# Minibinder mutants against a MarR family regulator

The target was a MarR family transcriptional regulator from Alphaproteobacteria.

Target sequence: MMNTVTSLMAESPEHLSPIGAGVLVAAHFGVSSDSRSFASKLGVAHALVLRECVTLAEEHQLISLENREERSQRLFYSLTAQGHDLLAKVH

Starting minibinder: NALSPEVRAEFRKILRTLKRAIRAHRKYYGLSDEEYRELFRGWGRMIIEVMREYGAAPDLTPEEIAELEALIEEELEEDEQ

The two are predicted to dock like this:
Amino acid sequence: MMNTVTSLMAESPEHLSPIGAGVLVAAHFGVSSDSRSFASKLGVAHALVLRECVTLAEEHQLISLENREERSQRLFYSLTAQGHDLLAKVH
Amino acid sequence: NALSPEVRAEFRKILRTLKRAIRAHRKYYGLSDEEYRELFRGWGRMIIEVMREYGAAPDLTPEEIAELEALIEEELEEDEQ
């Protein structure tokens, strides 16, 4: 578990932002799979998390965007096969 | 000290790695000093939650959690020297 976090940050520091890596780690360990819960846990702006989630989905194909609540803008997502493979590789 | 030496050492390694990564990406985020500190703290707290939720340390006491939180602040203070 700790080795996974350390390896992910060490192997992809310039390709994944710290917020993006956090989204992947949180989804992998079941801590959070939605943008508002993750933003609250990290103490960062929800809009910044939303931008990072879009980057992970569209540029890296590491998460799949599933559902977005209209009122809260809460975005639900899950790891793709590529996201699972990345985390398994660093495990 | 309530934490095992092994857990303490591993948590410190994670914090140092995180610090380097946030510093490297600070320009991309446009972070002020305070925003940098808050991001680091938020990440540190998320790691504590992962330790509890994943089962690596599911029975962390309040004293152990306080010690882990103190390590987060120690790492931030080292940057300000």
């Amino acid at each position: 578990m700790m080795n996974t976090v350390t390896s992910l940050m060490a192997e992809s520091p310039e390709h994944l932002s710290p917020i993006g890596a956090g989204v992947l780690v949180a989804a992998h360990f079941g801590v959070s799979s939605d943008s508002r819960s993750f933003a609250s846990k990290l103490g960062v702006a929800h809009a910044l998390v939303l931008r990072e989630c879009v980057t992970l989905a569209e540029e890296h194909q590491l998460i799949s965007l599933e559902n977005r609540e209209e009122r809260s803008q809460r975005l639900f997502y899950s790891l793709t096969a590529q996201g699972h493979d990345l985390l398994a590789k660093v495990h | 000290n309530a934490l095992s030496p092994e857990v303490r050492a591993e948590f410190r390694k994670i914090l140092r790695t995180l610090k380097r990564a946030i510093r490297a990406h600070r320009k991309y985020y446009g972070l002020s000093d305070e925003e940098y500190r808050e991001l680091f703290r938020g990440w540190g707290r998320m790691i504590i939650e992962v330790m509890r939720e994943y089962g690596a340390a599911p029975d962390l006491t309040p004293e152990e959690i306080a010690e882990l939180e103190a390590l987060i602040e120690e790492e931030l203070e080292e940057d300000e020297q």

All structures and effects on binding described here were computed rather than measured.

## 1. Thr17 to Val

With Thr17 to Val, the binder was predicted to bind as readily as before. Thr17, in the binder's first helix, had rested against target Met9, whereas the similarly sized valine only grazed target Thr6 and Met9. Neither the hydroxyl nor the closer contact seemed important, and the starting design remained the current lead.

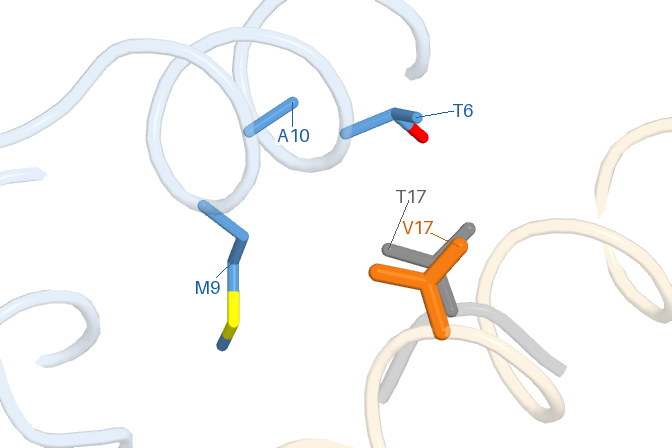
Thr17 to Val beside target Thr6, Met9 and Ala10, with the old side chain gray, the new one orange and target residues blue. Each close-up shows one of several predicted models, with close polar atoms joined by dashes; the text follows the consensus of the predictions, so the two can differ.

## 2. Tyr29 to Trp and Leu39 to Asn

After Tyr29 to Trp and Leu39 to Asn, predicted affinity fell. Tyr29, in the first helix, had lain against target Ser17, Pro18 and Ile19, hydrogen bonding to Ser17 and the Ile19 backbone. Leu39, in the second helix, had met the target's hydrophobic Ile19, Leu42 and Val44. The mutant could not be placed reliably and was dropped, and either replacement could have been responsible.

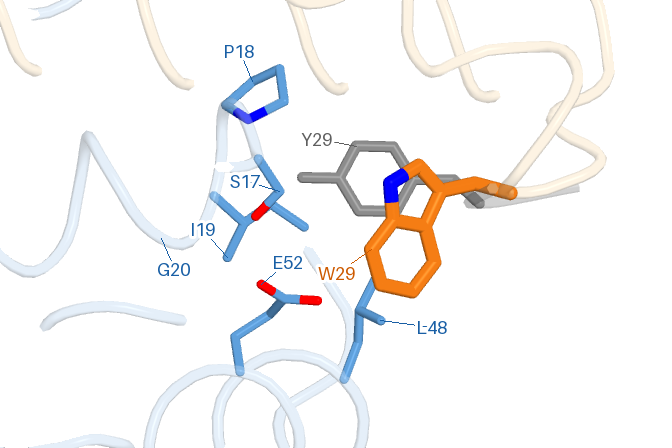
Tyr29 to Trp, overlaid on the earlier pose, near target Ser17, Pro18 and Ile19.

## 3. Val7 to Met and Gly42 to Ala

With Val7 to Met and Gly42 to Ala, the modelled association deteriorated. Val7, in the first helix, had only brushed target Met2, as Gly42 in the second had brushed target Lys41 and Leu42. Such marginal contacts did not explain the loss, and the mutant's pose was uncertain. Neither replacement was kept.

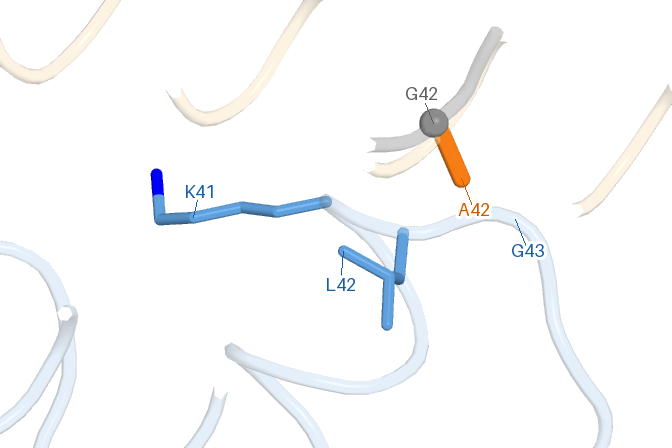
Gly42 to Ala, overlaid on the earlier pose, near target Lys41, Leu42 and Gly43.

## 4. Glu49 to Gln

With Glu49 to Gln, predicted binding held steady. Glu49, in the second helix, had leaned on target Val31 and formed a salt bridge with target Lys41, while the neutral amide hardly reached either. The ion pair apparently contributed little, as is common near solvent. The current lead retained its glutamate.

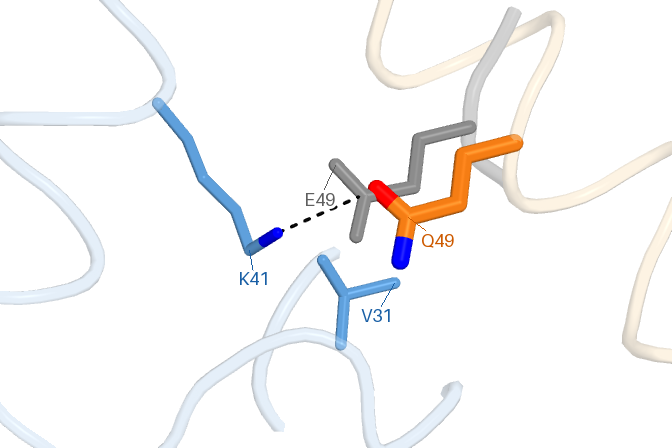
Glu49 to Gln beside target Val31 and Lys41.

## 5. Glu10 to Asp

Against the current lead, Glu10 to Asp was predicted to bind equally well. Both acids lay against target Met2 from the first helix, so the extra methylene of glutamate seemed dispensable. The replacement was not carried forward.

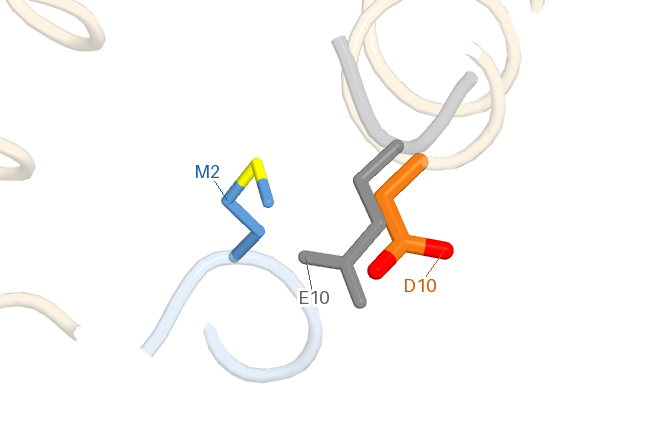
Glu10 to Asp beside target Met2.

## 6. Ala21 to Ser and Tyr54 to Asn

Carrying Ala21 to Ser and Tyr54 to Asn, the binder was predicted to bind more readily. In the first helix, Ser21 skimmed target Met9 and Pro18 just as alanine had. In the loop after the second helix, Tyr54 had covered target Met1 and Phe29; asparagine gave up Met1, stayed against Phe29 and hydrogen bonded to its backbone. Binder Trp43 also gained contact with target Val25.

The hydrogen bond may have helped, but neither replacement was tested alone. This mutant became the current lead.

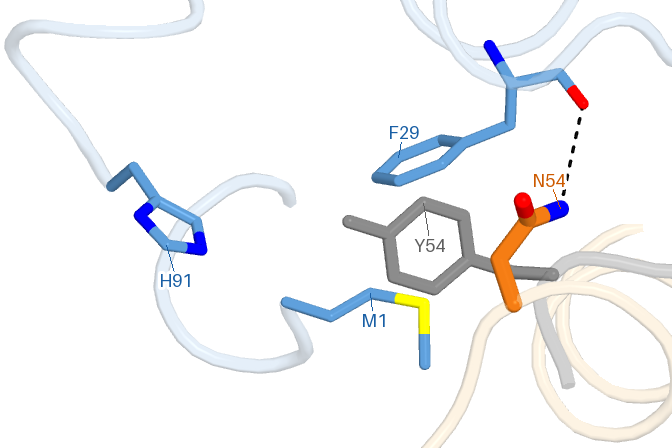
Tyr54 to Asn near target Met1, Phe29 and His91.

## 7. Tyr29 to Glu and Leu39 to Arg

After Tyr29 to Glu and Leu39 to Arg, computed affinity dropped sharply. In the current lead, Tyr29 spanned target Ser17, Pro18, Ile19 and Glu52, and Leu39 also leaned on Ile19. No dependable pose emerged for the mutant, which was discarded. Placing charges against a largely nonpolar surface was probably costly, though their separate effects were unresolved.

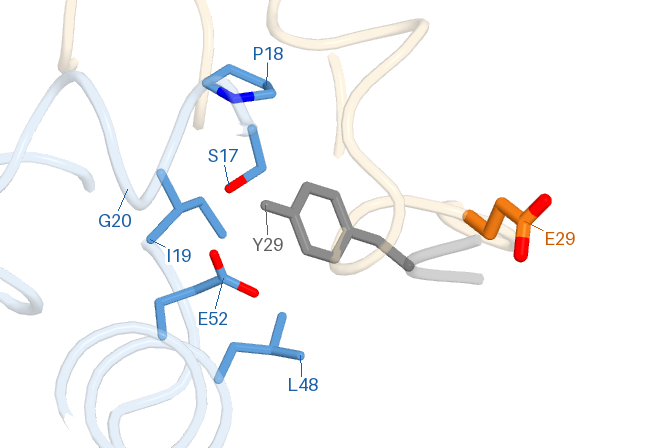
Tyr29 to Glu, overlaid on the earlier pose, near target Ser17, Pro18, Ile19 and Glu52.

## 8. Leu39 to Asn

With Leu39 to Asn alone, the predicted association deteriorated severely. Asparagine is close to leucine in size, but its amide is a poor partner for target Ile19, Leu42 and Val44. The pose became uncertain, suggesting that this patch needed hydrophobic cover. Leucine stayed.

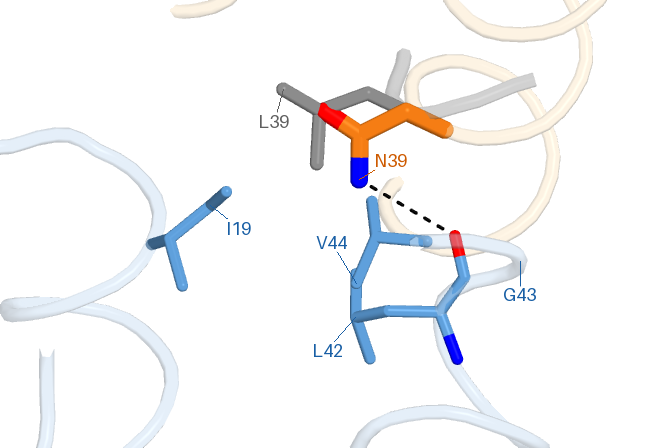
Leu39 to Asn near target Ile19, Leu42 and Val44.

## 9. Gly42 to Met

With Gly42 to Met, modelled binding was essentially unchanged. Where glycine had scarcely met the target, methionine reached its Ile19, Leu42 and Val44, and the pose shifted. Binder Ile22 moved from target Pro18 to Met9, binder His25 traded contact with Ser17 for a hydrogen bond to the Met9 backbone, and binder Leu39 gained Pro18. Binder Glu10 left target Met2.

Gains and losses apparently cancelled, and the replacement was not kept. The tolerance of methionine also argued against simple crowding by alanine in mutant 3.

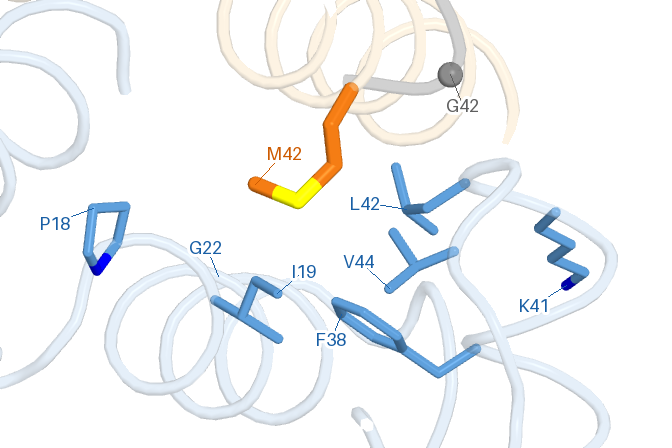
Gly42 to Met among target Pro18, Ile19, Leu42 and Val44.

## 10. Tyr28 to Leu

Compared with the current lead, Tyr28 to Leu was expected to bind about as well. This first-helix position lay at the rim, where tyrosine grazed target Glu52 and leucine grazed target Arg51. Neither appeared to offer much, and the lead was unchanged.

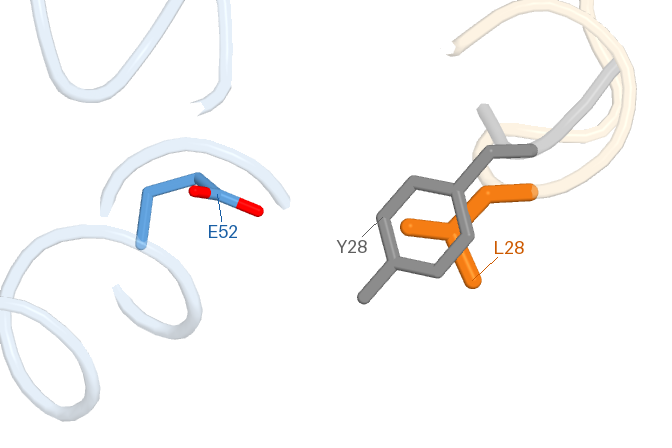
Tyr28 to Leu near target Glu52.

## 11. Ile22 to Val and Leu39 to Pro

Given Ile22 to Val and Leu39 to Pro, the binder was predicted to bind far less readily. Ile22 had rested on target Pro18 from the first helix, and valine would have less reach. Proline could both disturb the second helix and uncover target Ile19, Leu42 and Val44. With no reliable pose and the replacements coupled, the cause remained open. Both were dropped.

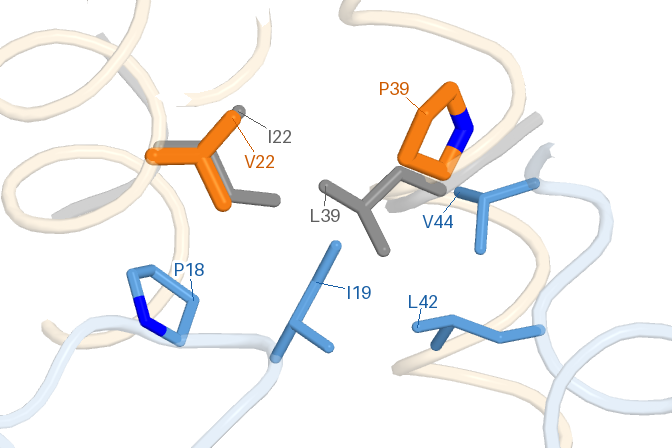
Leu39 to Pro and Ile22 to Val near target Pro18, Ile19, Leu42 and Val44.

## 12. Tyr29 to Glu

After Tyr29 to Glu alone, predicted affinity was reduced. The mutant's position was uncertain, but glutamate had no ring to lay across target Pro18 and Ile19, and its charge might have been unwelcome near target Glu52. Tyrosine was retained.

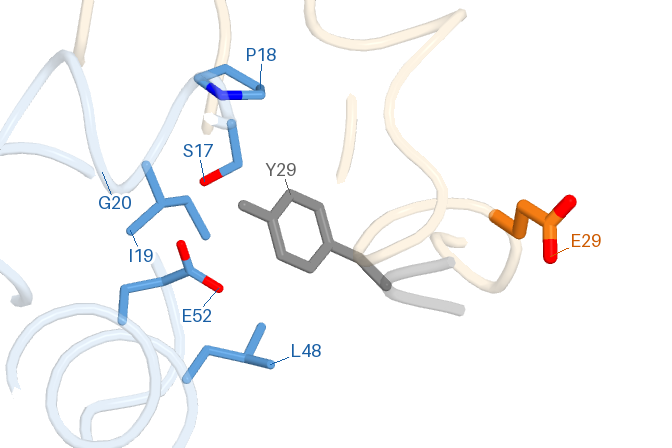
Tyr29 to Glu, superposed on the earlier pose, near target Pro18, Ile19 and Glu52.

## 13. Met46 to Lys and Val50 to Leu

With Met46 to Lys and Val50 to Leu, the computed association deteriorated greatly. Along the second helix, Met46 had fitted against target Val25, Ala26 and Leu42, and Val50 against target Met1 and Phe29. A charge in that nonpolar site was a plausible cause, but the bulkier leucine could not be excluded. The mutant lacked a trustworthy pose and was set aside.

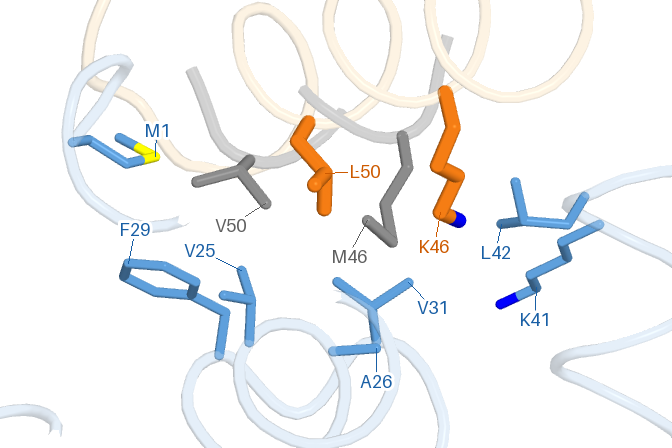
Met46 to Lys and Val50 to Leu near target Met1, Val25, Ala26, Phe29 and Leu42.

## 14. Ser21 to Trp

With Ser21 to Trp, predicted binding stayed level. The indole spread over target Met9, Ser17, Pro18 and Ala21, well beyond the light touch of serine, but binder Leu39 lost contact with target Leu42. That loss may have offset the added surface. Serine remained.

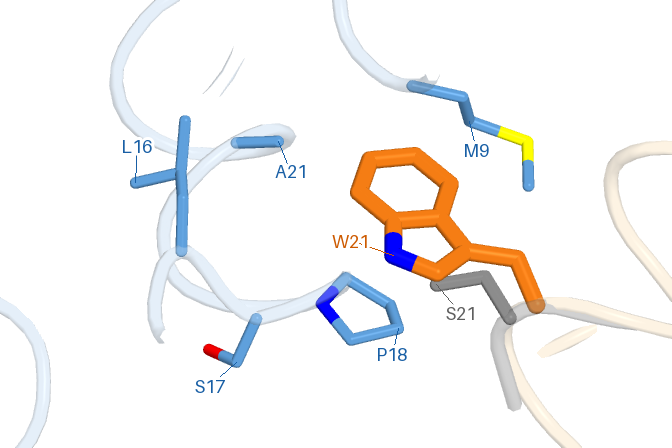
Ser21 to Trp beside target Met9, Ser17, Pro18 and Ala21.

## 15. Met46 to Phe

Relative to the current lead, Met46 to Phe was predicted to bind worse. The ring kept target Val25 and Ala26 and reached Val31 and Phe38, but left Leu42, while binder Trp43 lost target Ala21 and Val25. Hydrophobicity alone seemed insufficient here, perhaps because flexible methionine fitted better beside Trp43. The replacement was rejected.

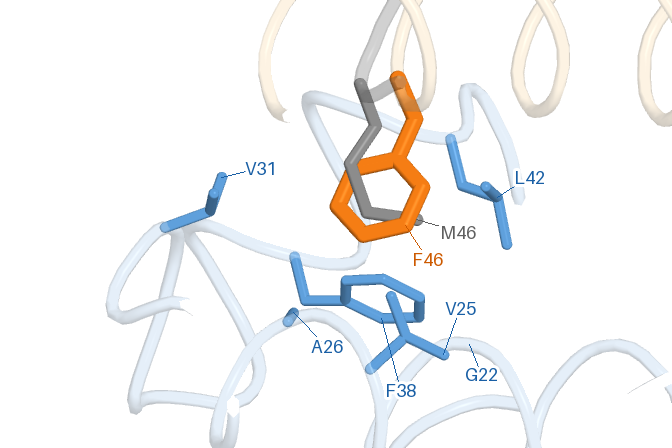
Met46 to Phe among target Val25, Ala26, Val31, Phe38 and Leu42.

## 16. Leu39 to Phe

Bearing Leu39 to Phe, the binder was predicted to bind much more readily. Phenylalanine preserved the contacts with target Ile19, Leu42 and Val44 and extended to Pro18. Binder Met46 gained target Val31, although binder Tyr29 eased off Ser17, keeping its hydrogen bond, and binder Ile47 left target Val5.

The broader nonpolar face probably covered the patch more fully, consistent with the poor showing of mutants carrying asparagine, arginine or proline here. This became the current lead.

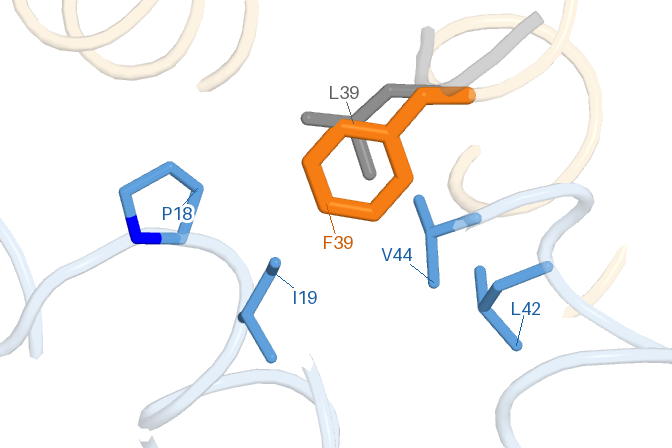
Leu39 to Phe beside target Pro18, Ile19, Leu42 and Val44.

## 17. Tyr29 to Glu

After Tyr29 to Glu in the Phe39 background, predicted affinity fell steeply. Glutamate formed a salt bridge with target Arg51, but surrendered the packing against target Pro18, Ile19 and Leu48 and the hydrogen bonds to Ser17 and the Ile19 backbone. Binder Ile47 regained target Val5, and binder Met46 lost target Val31. The ion pair apparently could not replace the ring and hydroxyl, so tyrosine stayed.

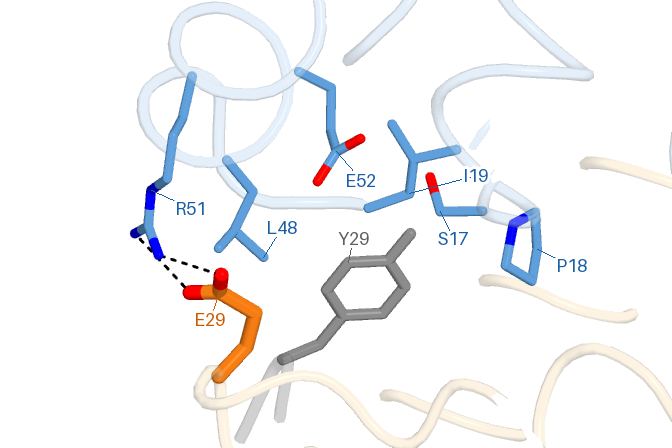
Tyr29 to Glu near target Ser17, Pro18, Ile19, Leu48 and Arg51.

## What the predictions favored

The best design was mutant 16, combining Ala21 to Ser, Tyr54 to Asn and Leu39 to Phe. Its interface was modelled with confidence, and it was predicted to bind far better than the starting design.

Final sequence: NALSPEVRAEFRKILRTLKRSIRAHRKYYGLSDEEYREFFRGWGRMIIEVMRENGAAPDLTPEEIAELEALIEEELEEDEQ

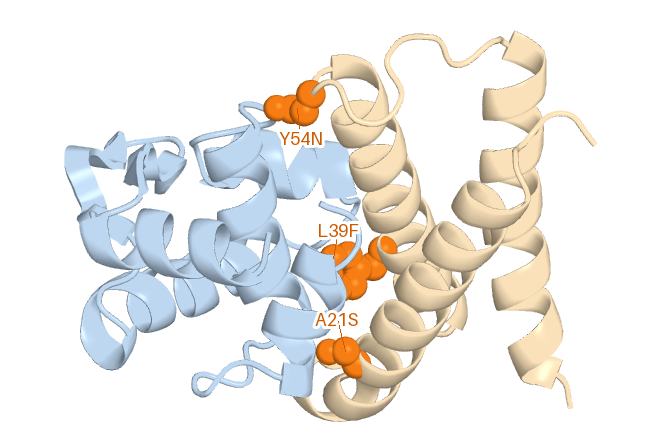
The final complex, with the target pale blue, the binder pale orange and side chains differing from the start as orange spheres.

The predictions favored fitted, nonpolar cover of target Pro18, Ile19, Leu42 and Val44, best supplied by binder Phe39. Beside it, binder Tyr29 provided both aromatic packing and hydrogen bonds. Binder Trp43, never replaced, spanned target Val5, Met9, Ala21, Gly22, Val25 and Leu42 and hydrogen bonded to the Pro18 backbone, while binder position 46 preferred flexible methionine against target Val25 and Ala26.

Toward the edge, binder Val50 and Asn54 met target Phe29, though the Asn54 hydrogen bond was absent from the final model. Binder positions 10, 17, 21, 28 and 49 tolerated the replacements tried. The models argued against glutamate at binder position 29, polar side chains at 39 and a rigid ring at 46, and they gave no reward for added bulk that displaced neighboring contacts.